# Tuning a minibinder against an acyl carrier protein

Target, the acyl carrier protein of Streptomyces lavendulae: MTTEDFGEDIESIRRWVADKLIEIISELLRRDVRDVNPKTGLECELELDSIHRVELSTRISRICGISAEVEEMDDAETFGQLTEIIAQAVSTASKKRDGIRNA

Starting minibinder: SEEEEEEAEKARRAKRRVRRIFRRAYERAIGSEPAREALREFIRKMEPYLDDPDYLEENEAEIEESADRAVEEARRQ

All structures and binding outcomes here were predicted by computer, not measured.

## Design 1: R19M

The binder's Arg19, on its first helix, formed a salt bridge with target Glu43 and packed against Asp74 and the similarly charged Arg53. Predicted binding was stronger with methionine, making this the current lead. Met19 packed against target Val54 and Asp74. Removing repulsion and adding nonpolar contact probably outweighed the lost salt bridges from binder positions 15 and 19 to target Glu43.

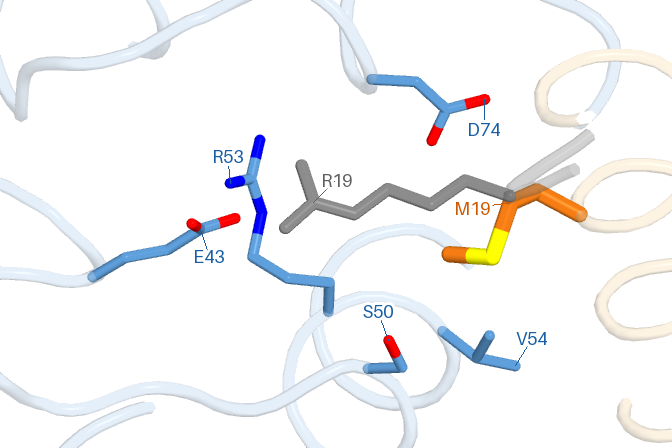
R19M (old side chain gray, new orange) with target Glu43, Arg53, Val54 and Asp74 (blue). These views use one predicted model apiece and draw its polar contacts as dashes; the discussion ignores those that don't recur across predictions.

## Design 2: M19I, R23M, R40Y

Besides replacing Met19, this design removed binder Arg23, which bonded to target Asp74 and the Ala68 backbone, and second-helix Arg40, which touched target Ile51 and paired with Glu55. Predicted binding was far weaker. No reliable complex emerged, so the loss of positive charges facing acidic partners is only a possible explanation.

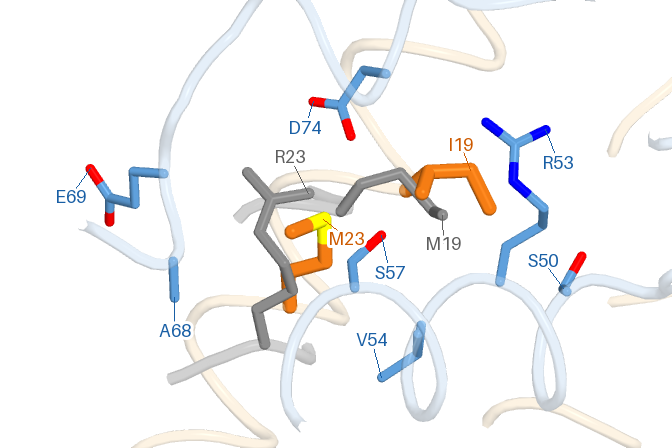
R23M and M19I with target Val54, Ala68 and Asp74.

## Design 3: Y26N, E27V, E47R

The binder's Tyr26 lay across target Val54, Glu55 and Thr58, Glu27 grazed Thr58 and Ala68, and Glu47 hydrogen-bonded to Ser50. These changes were expected to hurt. Binder Asn26 hydrogen-bonded to target Glu55 and Thr58, and Arg47 paired with Asp49, but this apparently could not offset losses that included the ring's broad packing and binder Arg40's salt bridge.

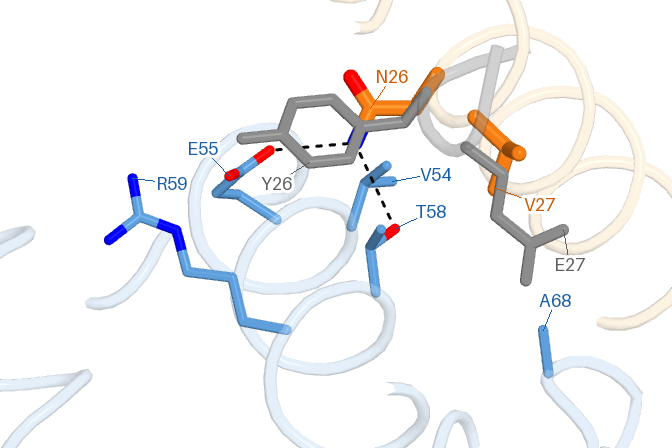
Y26N and E27V with target Val54, Glu55 and Thr58.

## Design 4: I30Q, L50I, E58A

In the binder, loop residue Ile30 rested against target Arg62, Leu50 brushed Ser50, and third-helix Glu58 had no lasting partner. Predicted binding grew stronger, and this became the current lead.

Binder Gln30 hydrogen-bonded to target Arg62, a natural match for a polar side chain. Binder Lys15 also regained target Glu43, while Met19 reached Ser50 and Arg23 reached Val54. No single change could be credited.

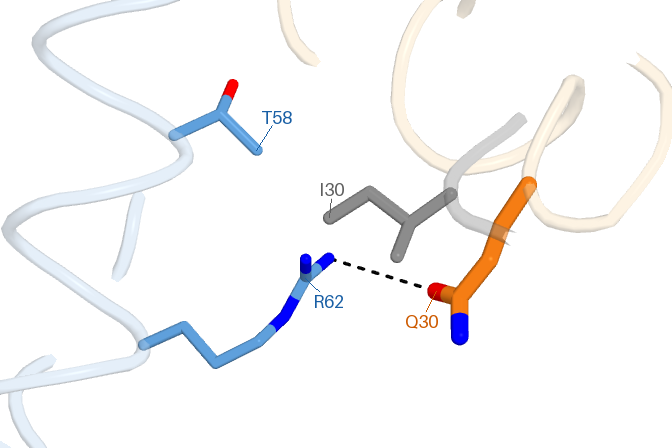
I30Q with target Thr58 and Arg62.

## Design 5: M19E, F22N, R36K

The binder's Met19 touched target Ser50 and Asp74, Phe22 covered Val54, and Arg36 sat near the positive Arg62. The replacements were expected to hurt badly. Binder Glu19 put negative charge near target Glu43, Asn22 hardly reached Val54, and Lys36 made no steady contact. Repulsion and lost hydrophobic packing were plausible causes.

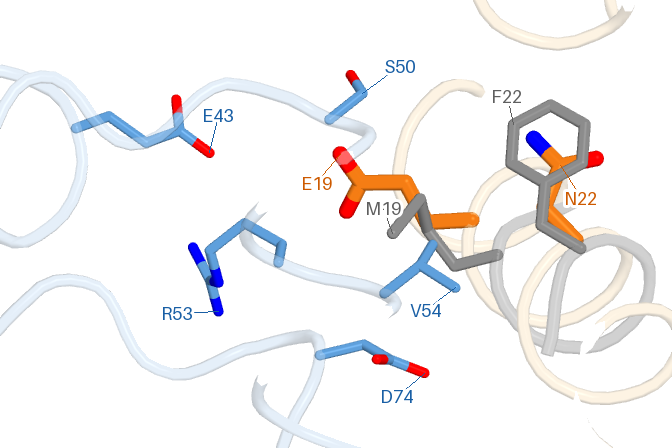
M19E and F22N with target Glu43, Val54 and Asp74.

## Design 6: E47D

The binder's Glu47 hydrogen-bonded to the side chain and backbone of target Ser50. Shortening it left predicted binding about the same, and the change was not kept. Aspartate made the same bonds, suggesting that the carboxylate mattered more than its reach.

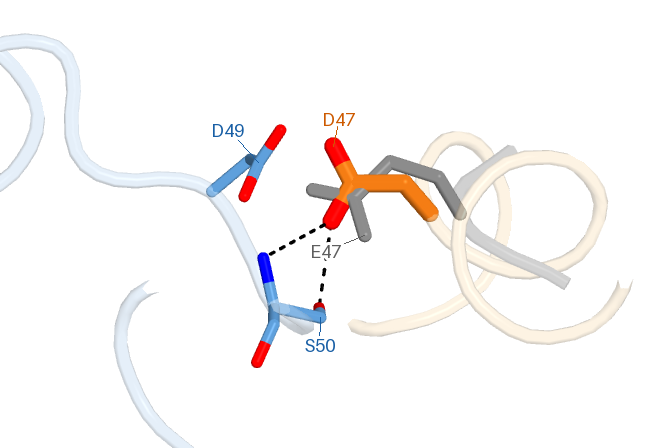
E47D with target Asp49 and Ser50.

## Design 7: R23K, M46Q, E47D

Here E47D, facing target Ser50, joined changes at binder Arg23, which contacted target Val54, Ala68 and Asp74, and Met46, which had no stable partner. The combination was expected to help and became the current lead.

Binder Lys23 and Asp47 kept their predecessors' contacts, and Gln46 stayed clear of the target. Binder Arg24 gained packing on target Glu69, and Tyr26 on Ile51. A subtle shift in fit may have been responsible, though E47D alone had been neutral.

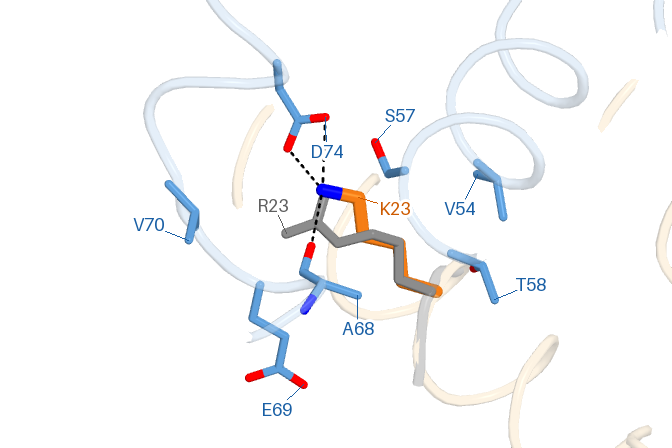
R23K with target Val54, Ala68 and Asp74.

## Design 8: K23R, Q30E, R36L

The binder's Lys23, paired with target Asp74, reverted to arginine, while Gln30 and Arg36, both near target Arg62, were replaced. Predicted binding hardly moved, and the current lead stood. Binder Arg23 matched lysine's contacts, and Leu36 removed a like charge. Glu30 formed a salt bridge with target Arg62 as binder Glu27 lost its own, perhaps an even trade.

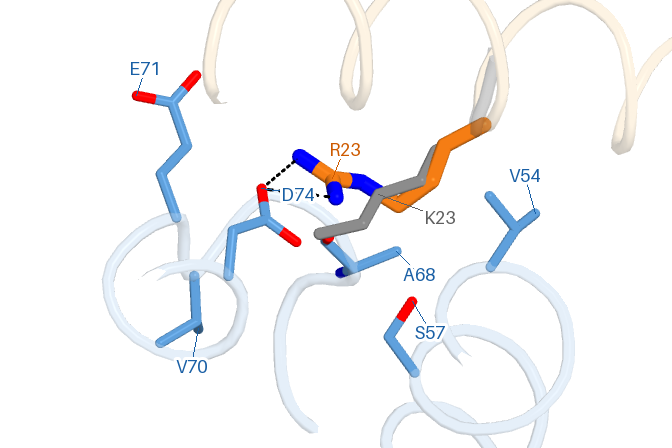
K23R with target Val54, Ala68 and Asp74.

## Design 9: M19N, R36E, D47Q

The binder's Met19 packed against target Arg53 and Asp74, Arg36 neighbored Arg62, and Asp47 held Ser50. Changing them made predicted binding much weaker. Binder Asn19 barely reached target Asp74, Gln47 lost the bond to the Ser50 backbone, and Glu36 found no partner. Losses at both helices probably loosened the fit.

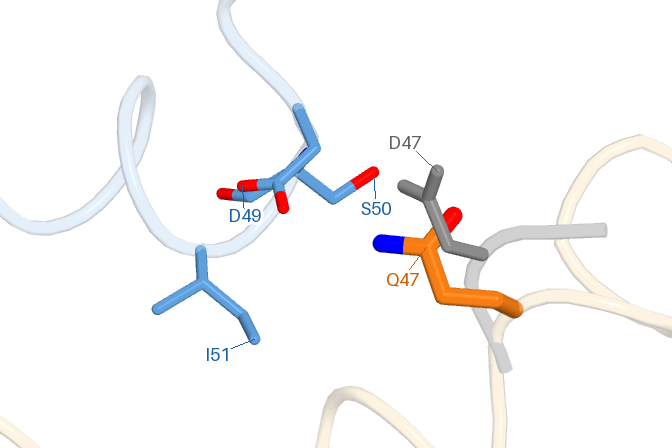
D47Q with target Asp49, Ser50 and Ile51.

## Design 10: Q30H, R40K, D47T

The binder's Gln30 bonded to target Arg62, Arg40 contacted Ile51 and Glu55, and Asp47 bonded to Ser50. This set was expected to hurt considerably. Binder His30 and Lys40 preserved their interactions, but Thr47 lost the target altogether, making it the likeliest, though unproven, cause.

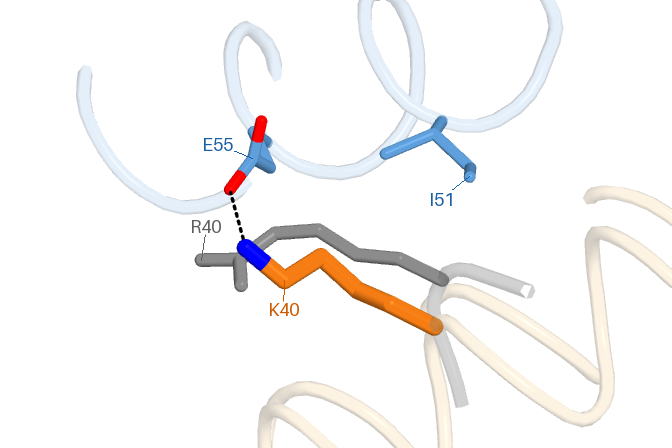
R40K with target Ile51 and Glu55.

## Design 11: Y26M

The binder's Tyr26 spanned target Ile51, Val54, Glu55 and Thr58, and hydrogen-bonded to Glu55. With this change alone, predicted binding was far weaker. Methionine kept much of the packing but lost target Ile51 and the hydrogen bond, and nearby bonds to Arg62 also disappeared. The site seemed to need tyrosine's broad ring and hydroxyl, beyond mere hydrophobic bulk.

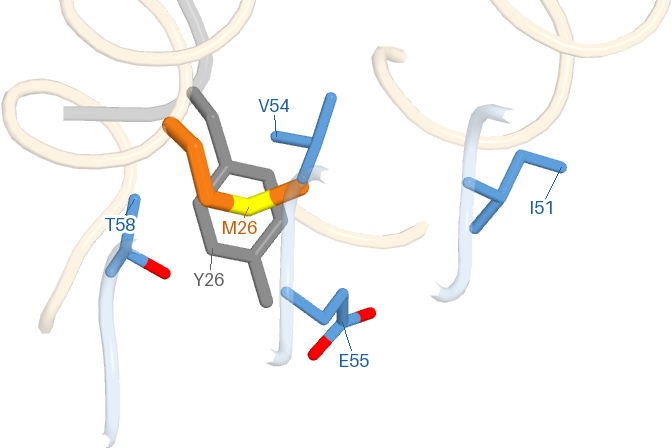
Y26M with target Ile51, Val54, Glu55 and Thr58.

## Design 12: K23Q, E27K, D47E

The binder's Lys23 bonded to target Asp74 and Ala68, Glu27 to Arg62, and Asp47 to Ser50. Weaker predicted binding followed their replacement. Binder Gln23 retained only packing on target Val54, and Lys27 had no steady partner. Glu47 kept its bonds, so the lost charge pairs were the likelier explanation.

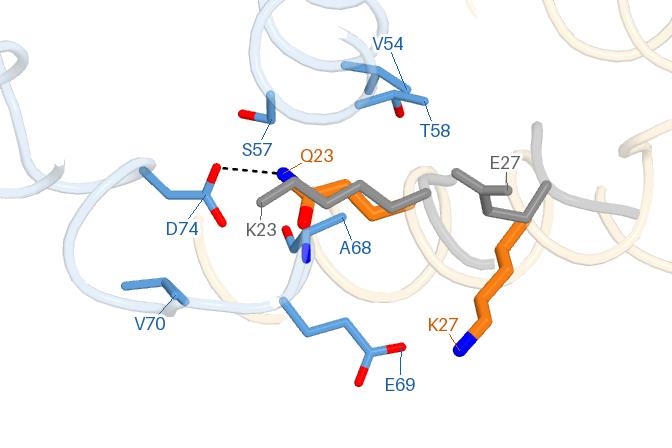
K23Q and E27K with target Val54, Ala68 and Asp74.

## Design 13: Q30E

The binder's Gln30 hydrogen-bonded to target Arg62. Glutamate was expected neither to help nor hurt, and was not adopted. It only skimmed target Arg62, and binder Glu27 lost its salt bridge there, suggesting that these contacts contributed little.

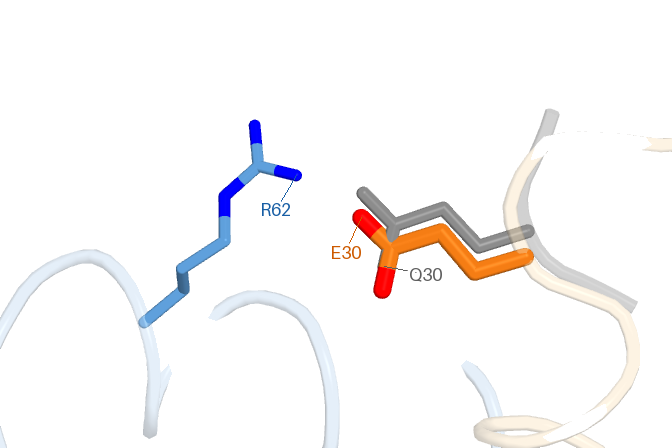
Q30E with target Arg62.

## Design 14: L39I

The binder's Leu39, on the second helix, made no persistent target contact. Predicted binding was essentially unchanged, so leucine stayed. Isoleucine also remained off the interface, which probably explained the tolerance.

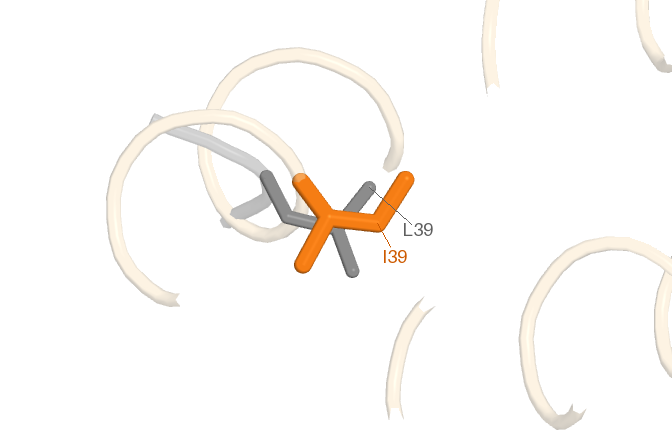
L39I, with no target residue close enough to show.

## Design 15: R20Y, F22A, E27D

The binder's Arg20 paired with target Glu71, Phe22 packed against Val54, and Glu27 paired with Arg62. These changes were expected to hurt severely. The complex could not be modelled with confidence, leaving the loss of positive charge and aromatic packing as tentative reasons.

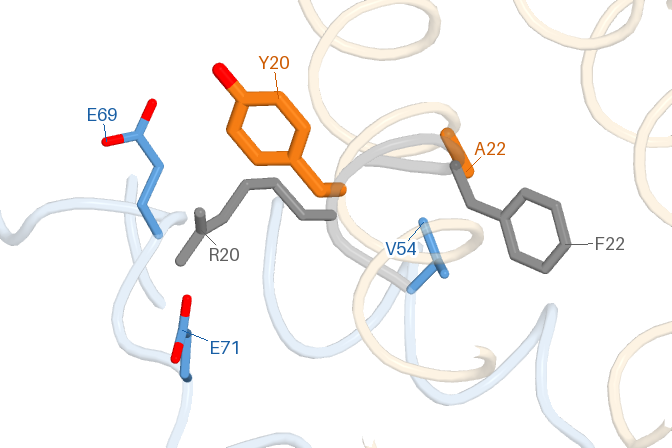
R20Y and F22A with target Val54, Glu69 and Glu71.

## Design 16: R20E, R24A, E27P

The binder's Arg20, Arg24 and Glu27 formed salt bridges with target Glu71, Glu69 and Arg62, respectively. Predicted binding became far weaker, and none of the new residues held a contact. Negative charge probably suited this acidic patch poorly, and proline may have distorted the binder's first helix.

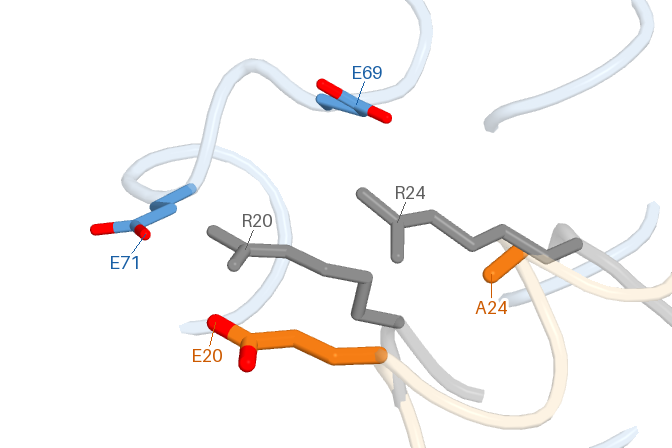
R20E and R24A with target Glu69 and Glu71.

## Design 17: R16Q, E27K, I50F

The binder's Arg16 paired with target Asp75, Glu27 paired with Arg62, and Ile50 lightly touched Ser50. The result was much weaker predicted binding. Binder Gln16 hydrogen-bonded to target Asp75 and Phe50 packed against Ser50, but Lys27 went unpaired and Arg24 lost target Glu69. The missing salt bridges probably outweighed the added packing.

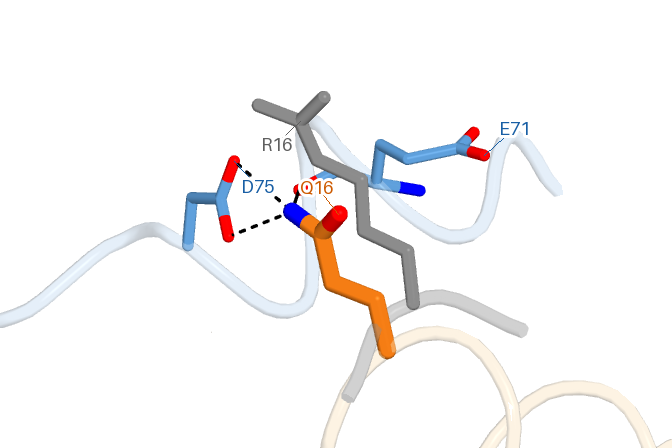
R16Q with target Glu71 and Asp75.

## What this target wants

Design 7 was the best overall, carrying R19M, R23K, I30Q, M46Q, E47D, L50I and E58A. Its interface was modelled with confidence, and its predicted binding was far stronger than the starting design's.

Final sequence: SEEEEEEAEKARRAKRRVMRIFKRAYERAQGSEPAREALREFIRKQDPYIDDPDYLEANEAEIEESADRAVEEARRQ

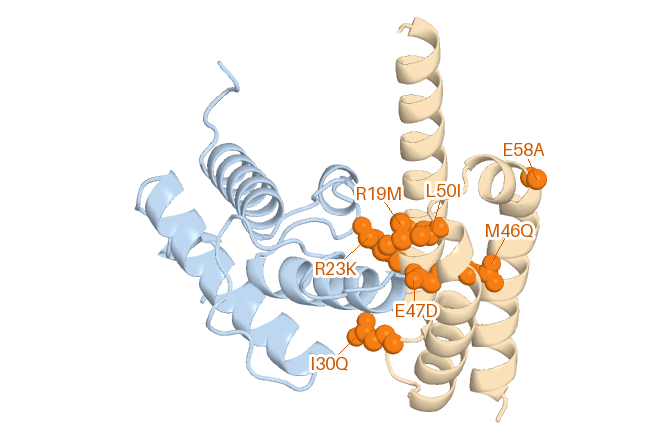
The final complex, with the target pale blue, the binder pale orange and changed side chains as orange spheres.

The clearest preferences, each tested by a single change, were for binder Tyr26 over methionine, across target Ile51 to Thr58, and Met19 over arginine, beside target Arg53 and Asp74.

On evidence from combined changes, the predictions also favored positive residues at binder positions 16, 20, 23, 24 and 40, facing target Asp75, Glu71, Asp74, Glu69 and Glu55, respectively. Binder Phe22 on target Val54 appeared worth keeping, as did either aspartate or glutamate at binder position 47 to hold target Ser50. Binder positions 30 and 39 tolerated conservative swaps.

The predictions argued against removing those positive charges, placing acids opposite the target's own, or trading the packing side chains at binder positions 19, 22 and 26 for small polar ones.